# Side-chain changes in a minibinder for a Desulfitobacterium sensory transduction regulator

The target was a sensory transduction regulator from Desulfitobacterium, possibly a single domain of it.

Target sequence: MANHRRKIEEILDSEGWSYRKTERDIRLIASFGAHKWKMNLHCTDKGHVSCWAAYPWPVPENRRSSLLAGLNELNLQQQRGCFLFSPAHGKVLYRCGVQILDDYASYEAIRDLLLTGAALTEVNWNPVYRLIFGINEEAAHSRLTEEVNHGE

Starting binder: DDEFKERFKKEMEIKKEALEVLKKFAETDPEAKEVYDADKKLYEEYKKKGRFYSSFFTREQALAEAAQ

Nothing was measured experimentally; all structures and binding effects are computational predictions.

## Phe8 to serine, Lys15 to phenylalanine

Introduced into the binder, serine in place of Phe8 and phenylalanine in place of Lys15 compromised predicted affinity relative to the starting design, the first incumbent. In the binder's first helix, Lys15 had packed against the target's Tyr129, while Phe8 made no steady target contact. The candidate could not be docked reliably, and neither change could be singled out.

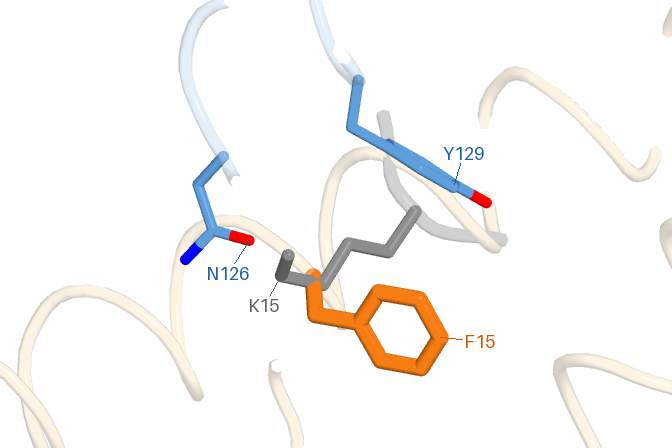
Phenylalanine in place of Lys15 near the target's Asn126 and Tyr129, with the old side chain gray, the new one orange and target residues blue. Only one of the repeated predictions is pictured each time, with dashes for its possible hydrogen bonds; the text counts only contacts that most of the models share.

## Asp39 to serine, Ser55 to alanine

With serine in place of Asp39 and alanine in place of Ser55, the target was expected to be held more weakly. Asp39, in the binder's second helix, had hydrogen-bonded to the target's Trp57, and the loop residue Ser55 only grazed the target's Glu122. No convincing complex emerged, perhaps because serine was too short to keep the bond to Trp57.

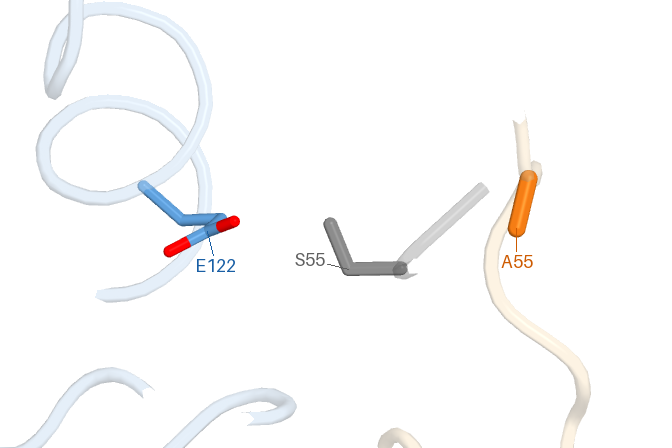
Alanine in place of Ser55, overlaid on the earlier pose, with the target's Glu122.

## Glu6 to aspartate, Val21 to arginine

Aspartate in place of Glu6, with arginine in place of Val21, was a predicted loss for binding. Glu6 had no lasting hold on the target, but Val21, in the first helix, lay against the target's Phe133. A charge may have suited that nonpolar spot poorly, though the candidate's placement was too uncertain to tell.

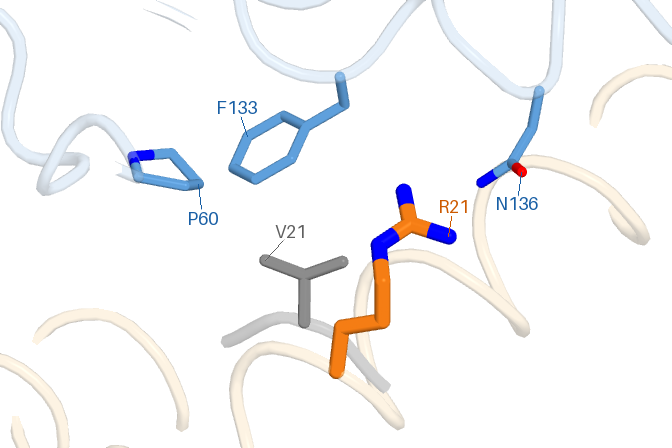
Arginine in place of Val21, overlaid on the earlier pose, with the target's Pro60, Phe133 and Asn136.

## Phe25 to isoleucine

As a result of isoleucine in place of Phe25, computed affinity decreased. This first-helix ring had covered Pro58 and Pro60 in a target loop, and without it the binder found no dependable position. Prolines stack well on aromatic faces, which a branched aliphatic side chain probably could not imitate.

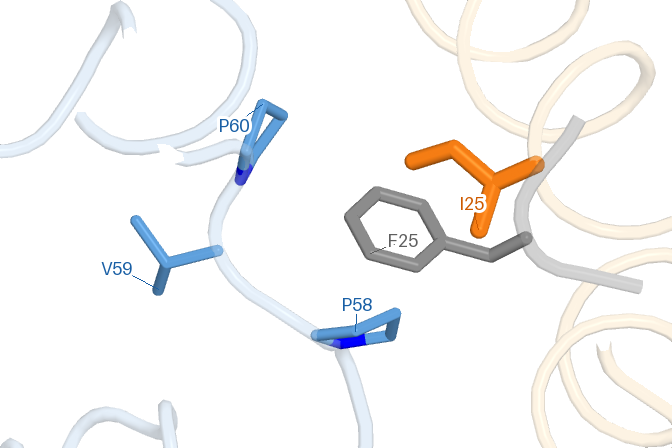
Isoleucine in place of Phe25, with the target's Pro58, Val59 and Pro60.

## Phe25 to tyrosine, Val35 to isoleucine

Tyrosine in place of Phe25 and isoleucine in place of Val35 gave a lower modelled affinity. The original residues had packed on one target loop, Phe25 on Pro58 and Pro60, and the second helix's Val35 on Pro56. Either modest enlargement might have crowded it, but the binding mode was unresolved.

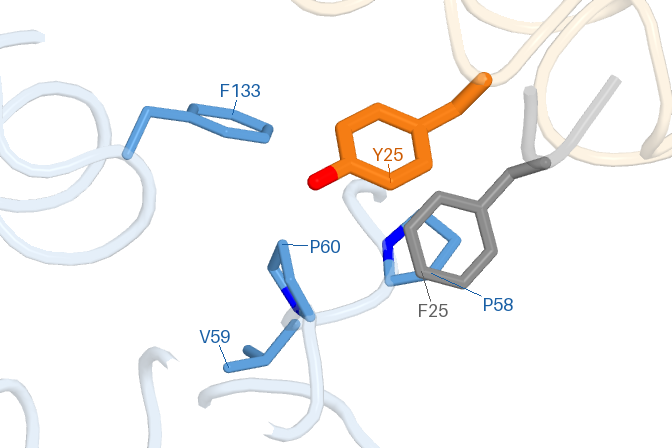
Tyrosine in place of Phe25, with the target's Pro58, Pro60 and Phe133.

## Lys15 to phenylalanine, Val21 to lysine

Were phenylalanine in place of Lys15 and lysine in place of Val21 adopted, the predicted grip on the target would be weaker. Together they disturbed the first helix's packing on the target's Tyr129 and Phe133, and left no trustworthy arrangement in which to judge either change.

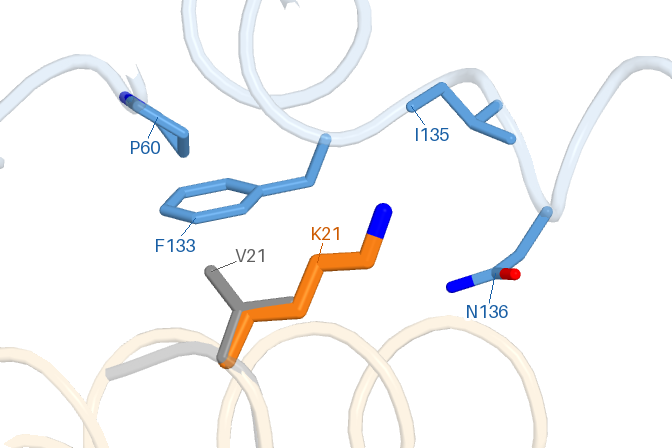
Lysine in place of Val21, overlaid on the earlier pose, with the target's Pro60 and Phe133.

## Lys10 to aspartate, Val21 to lysine

Aspartate in place of Lys10, with lysine in place of Val21, was a computed loss for binding. The first helix's Lys10 had only brushed the target's Leu144, and the candidate's orientation was doubtful. Every pairing that put a positive charge beside the target's Phe133 had now lost, which was suggestive without isolating the cause.

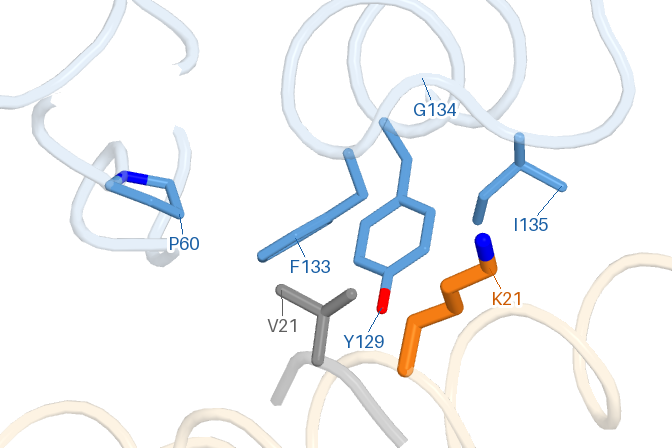
Lysine in place of Val21, with the target's Pro60, Tyr129 and Phe133.

## Lys10 to aspartate, Asp39 to leucine

With aspartate in place of Lys10 and leucine in place of Asp39, predicted affinity fell. Leucine's side chain could not inherit Asp39's hydrogen bond to the target's Trp57. That was a plausible cause, but the complex was poorly defined and the charge reversal at binder position 10 may also have mattered.

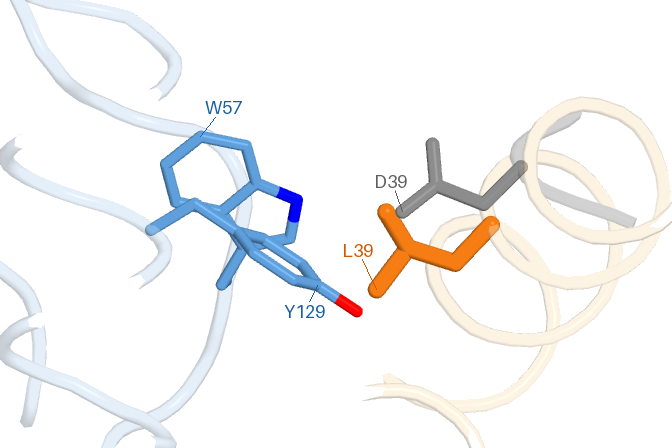
Leucine in place of Asp39, with the target's Trp57 and Tyr129.

## Glu11 to asparagine, Ala62 to glycine

Introducing asparagine in place of Glu11 and glycine in place of Ala62 compromised modelled affinity. Glu11, in the first helix, had formed a salt bridge with the target's Arg130, and Ala62, in the third, had rested on the target's Ala119. Losing either the charge or the helix-favoring methyl could explain why no credible docking remained.

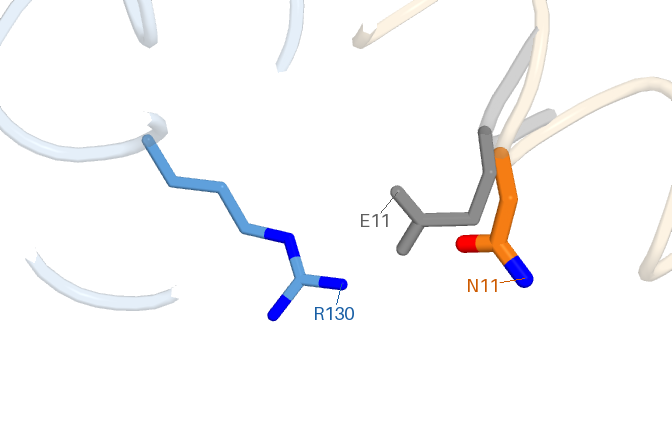
Asparagine in place of Glu11, overlaid on the earlier pose, with the target's Arg130.

## Ile14 to valine

Given valine in place of Ile14, the binder was expected to hold the target more weakly. This first-helix residue had made only glancing contact with the target's Tyr129, yet shortening it left the placement uncertain. The contacts offered little explanation.

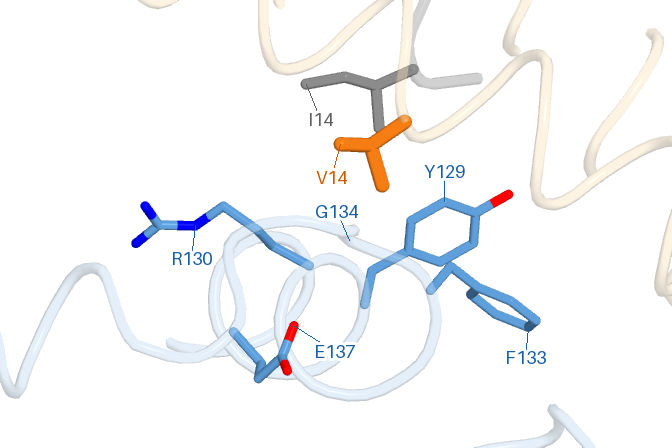
Valine in place of Ile14, with the target's Tyr129, Arg130 and Phe133.

## Glu65 to isoleucine

Isoleucine in place of Glu65 was a large predicted gain for binding. The glutamate, in the third helix, had made no stable target contact, whereas isoleucine packed on the target's helical Leu115 and Thr116, a surface apparently better suited to hydrocarbon than to charge.

The binder also shifted. In its loop, Phe56 gained packing on the target's Phe32 and a backbone hydrogen bond to the target's Glu122, while Phe57 settled on the target's Ala119. The binder's Leu42 left the target's Ala34. This candidate became the incumbent.

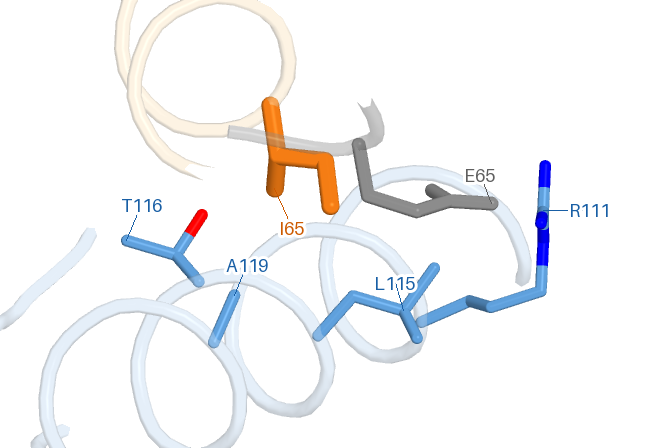
Isoleucine in place of Glu65, with the target's Leu115, Thr116 and Ala119.

## Ala18 to leucine, Ala66 to arginine

As a result of leucine in place of Ala18 and arginine in place of Ala66, computed affinity dropped sharply below the new incumbent's. Ala18, in the first helix, had nestled against the target's Tyr129 and Phe133, and Ala66, in the third, against its Leu120. No reliable fit was found, suggesting that at least one site lacked room.

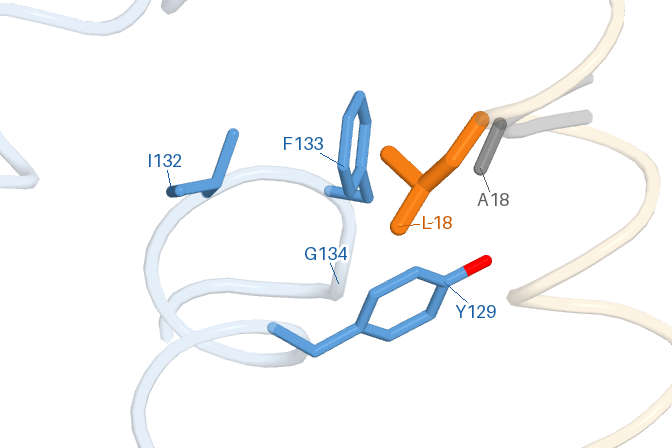
Leucine in place of Ala18, overlaid on the earlier pose, with the target's Tyr129 and Phe133.

## Phe25 to methionine

Introduced into the binder, methionine in place of Phe25 severely compromised predicted affinity. It kept the contact with the target's Pro58 but lost Pro60. Elsewhere, the binder's Glu31 lost its salt bridge to the target's Lys38, its Phe57 stopped packing on Glu122, and its Arg59 lost a hydrogen bond to Asn124. The binder's Ser55 gained a hydrogen bond to the target's Glu122, evidently too little compensation. As with isoleucine, hydrophobicity alone seemed insufficient here.

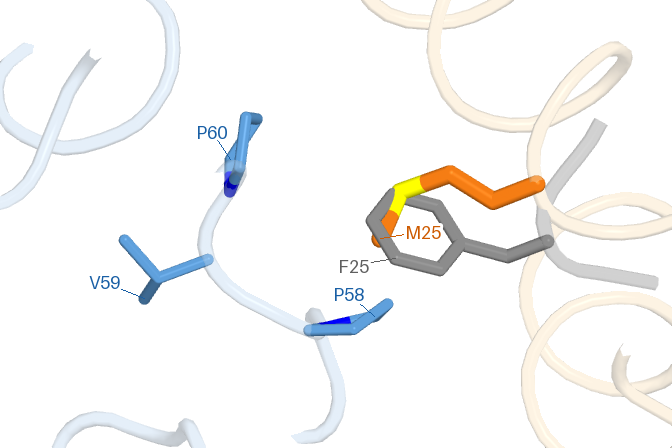
Methionine in place of Phe25, with the target's Pro58, Val59 and Pro60.

## Val35 to glutamate

Were glutamate in place of Val35 adopted, the target would be held far more weakly, by prediction. Valine had sat on the target's Pro56, and the candidate had no well-defined bound position. Burying a carboxylate against a proline ring was probably costly.

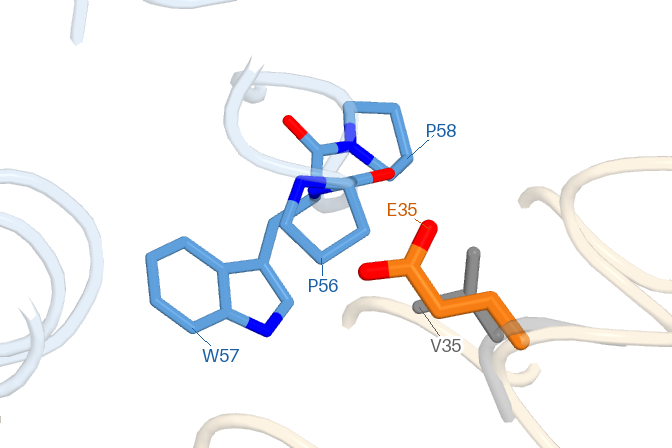
Glutamate in place of Val35, overlaid on the earlier pose, with the target's Pro56, Trp57 and Pro58.

## Ile14 to methionine, Leu63 to arginine

Methionine in place of Ile14, with arginine in place of Leu63, was a modelled gain for binding. Ile14 had skimmed the target's Tyr129, Arg130, Phe133 and Gly134, whereas the longer methionine packed on Tyr129 and Arg130. In the third helix, arginine only grazed the target's Gln79, as leucine had. The contacts pointed toward methionine, though it was not tested alone, and both changes entered the incumbent.

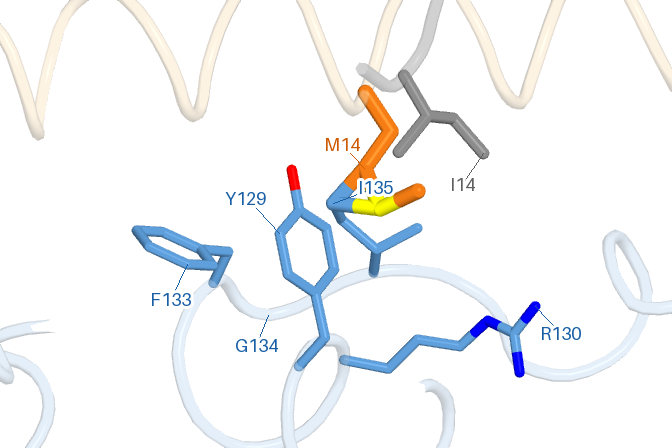
Methionine in place of Ile14, with the target's Tyr129, Arg130 and Phe133.

## Val21 to tyrosine

As a result of tyrosine in place of Val21, predicted affinity increased. Tyrosine kept valine's packing on the target's Pro60 and Phe133, extended it to Pro58 and hydrogen-bonded to that proline's backbone. Unlike lysine or arginine, it offered an uncharged ring with a polar tip, which probably suited this site.

The binder's Leu22 and Leu42 gained packing on the target's Trp57 and Ala34, respectively. The binder's Phe25, Glu31 and Tyr53 lost their respective contacts with the target's Pro60, Lys91 and Ala34. The change was carried forward.

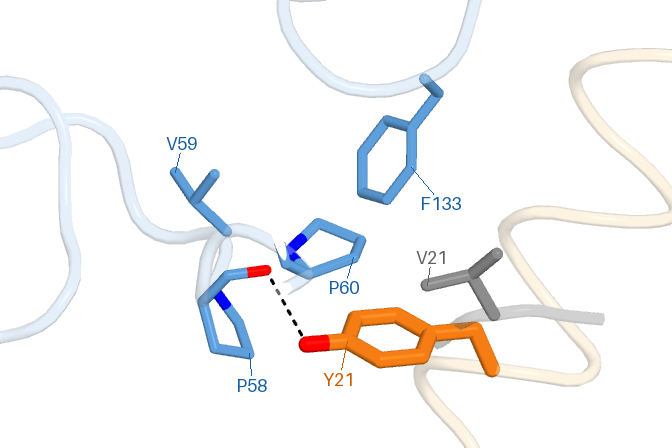
Tyrosine in place of Val21, with the target's Pro58, Pro60 and Phe133.

## Glu31 to alanine, Phe57 to methionine

Alanine in place of Glu31 and methionine in place of Phe57 gave a much lower computed affinity. The second helix's Glu31 had paired with the target's Lys38. The binder's Phe57 had packed on the target's Phe32, Ala118, Ala119 and Glu122, with a backbone hydrogen bond to the last. With both charge and ring gone, the docking was unreliable, and either loss might have been responsible.

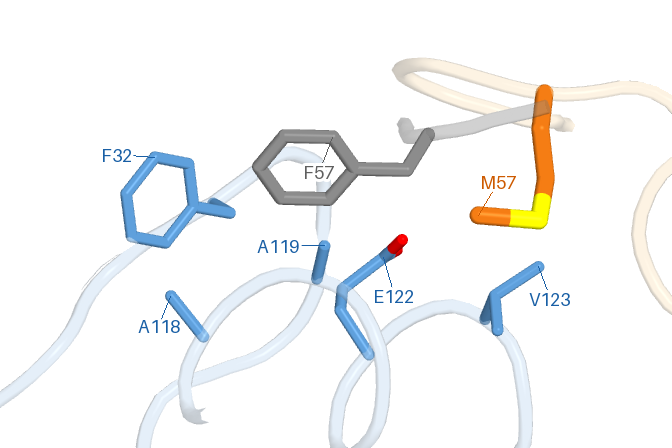
Methionine in place of Phe57, overlaid on the earlier pose, with the target's Phe32, Ala119 and Glu122.

## Arg7 to glutamine, Arg63 to tyrosine

With glutamine in place of Arg7 and tyrosine in place of Arg63, the target was expected to be held more tightly. Neither residue at binder position 7 engaged the target steadily. Where Arg63 had brushed the target's Gln79, tyrosine packed on its Gln78 and Leu120 and hydrogen-bonded to its Gln78 and Asn124. The binder's Arg59 also gained packing on the target's Val123. Tyrosine was the likelier contributor, although the changes were not separated, and both were kept.

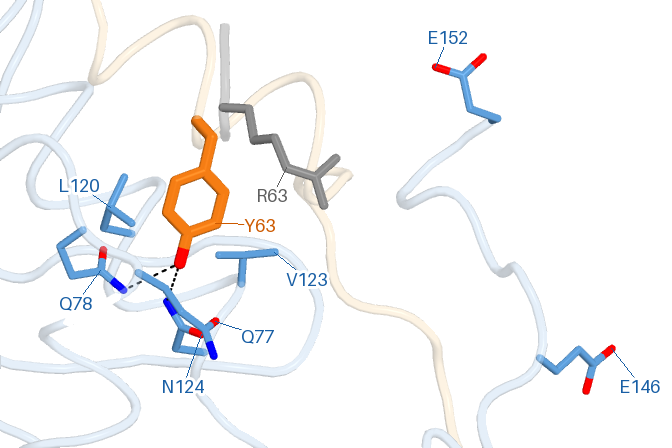
Tyrosine in place of Arg63, with the target's Gln78, Leu120 and Asn124.

## What this target wants from a binder

That last candidate was the best overall, with a confidently modelled interface and far better predicted binding than the start. It carried Gln7, Met14, Tyr21, Tyr63 and Ile65.

Final binder: DDEFKEQFKKEMEMKKEALEYLKKFAETDPEAKEVYDADKKLYEEYKKKGRFYSSFFTREQAYAIAAQ

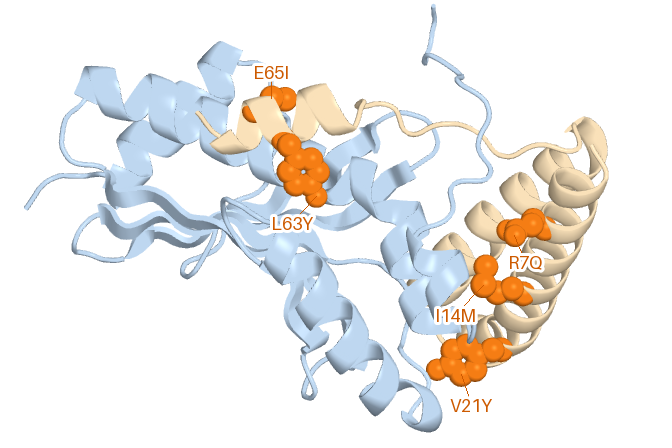
The final complex, with the target pale blue, the binder pale orange and side chains that differ from the start as orange spheres.

The predictions favored a largely nonpolar interface. Against the target's Pro56–Pro60 loop and Phe133, they preferred tyrosine at binder position 21, phenylalanine at 25 and valine at 35, accompanied by Leu22. Along the target's Tyr129 and Arg130, the best binder used a long methionine at 14, with Lys15 and a small Ala18 nearby.

At the other patch, the clearest preference was for hydrophobic isoleucine at binder position 65, against the target's Leu115 and Thr116. The binder's Phe56 and Phe57 covered the target's Phe32 and Glu122, its small Ala62 fitted against Ala119, and its Tyr63 combined packing with hydrogen bonds. The polar links retained were binder Glu11 to target Arg130, Glu31 to Lys38, Asp39 to Trp57 and Arg59 to Asn124.

Single changes argued against aliphatic side chains at binder position 25, a negative charge at 35 and a shorter side chain at 14. Less directly, paired changes disfavored positive charge at 21, added bulk at 18 or 66, loss of the ring at 57 and removal of the acidic groups at 11, 31 and 39.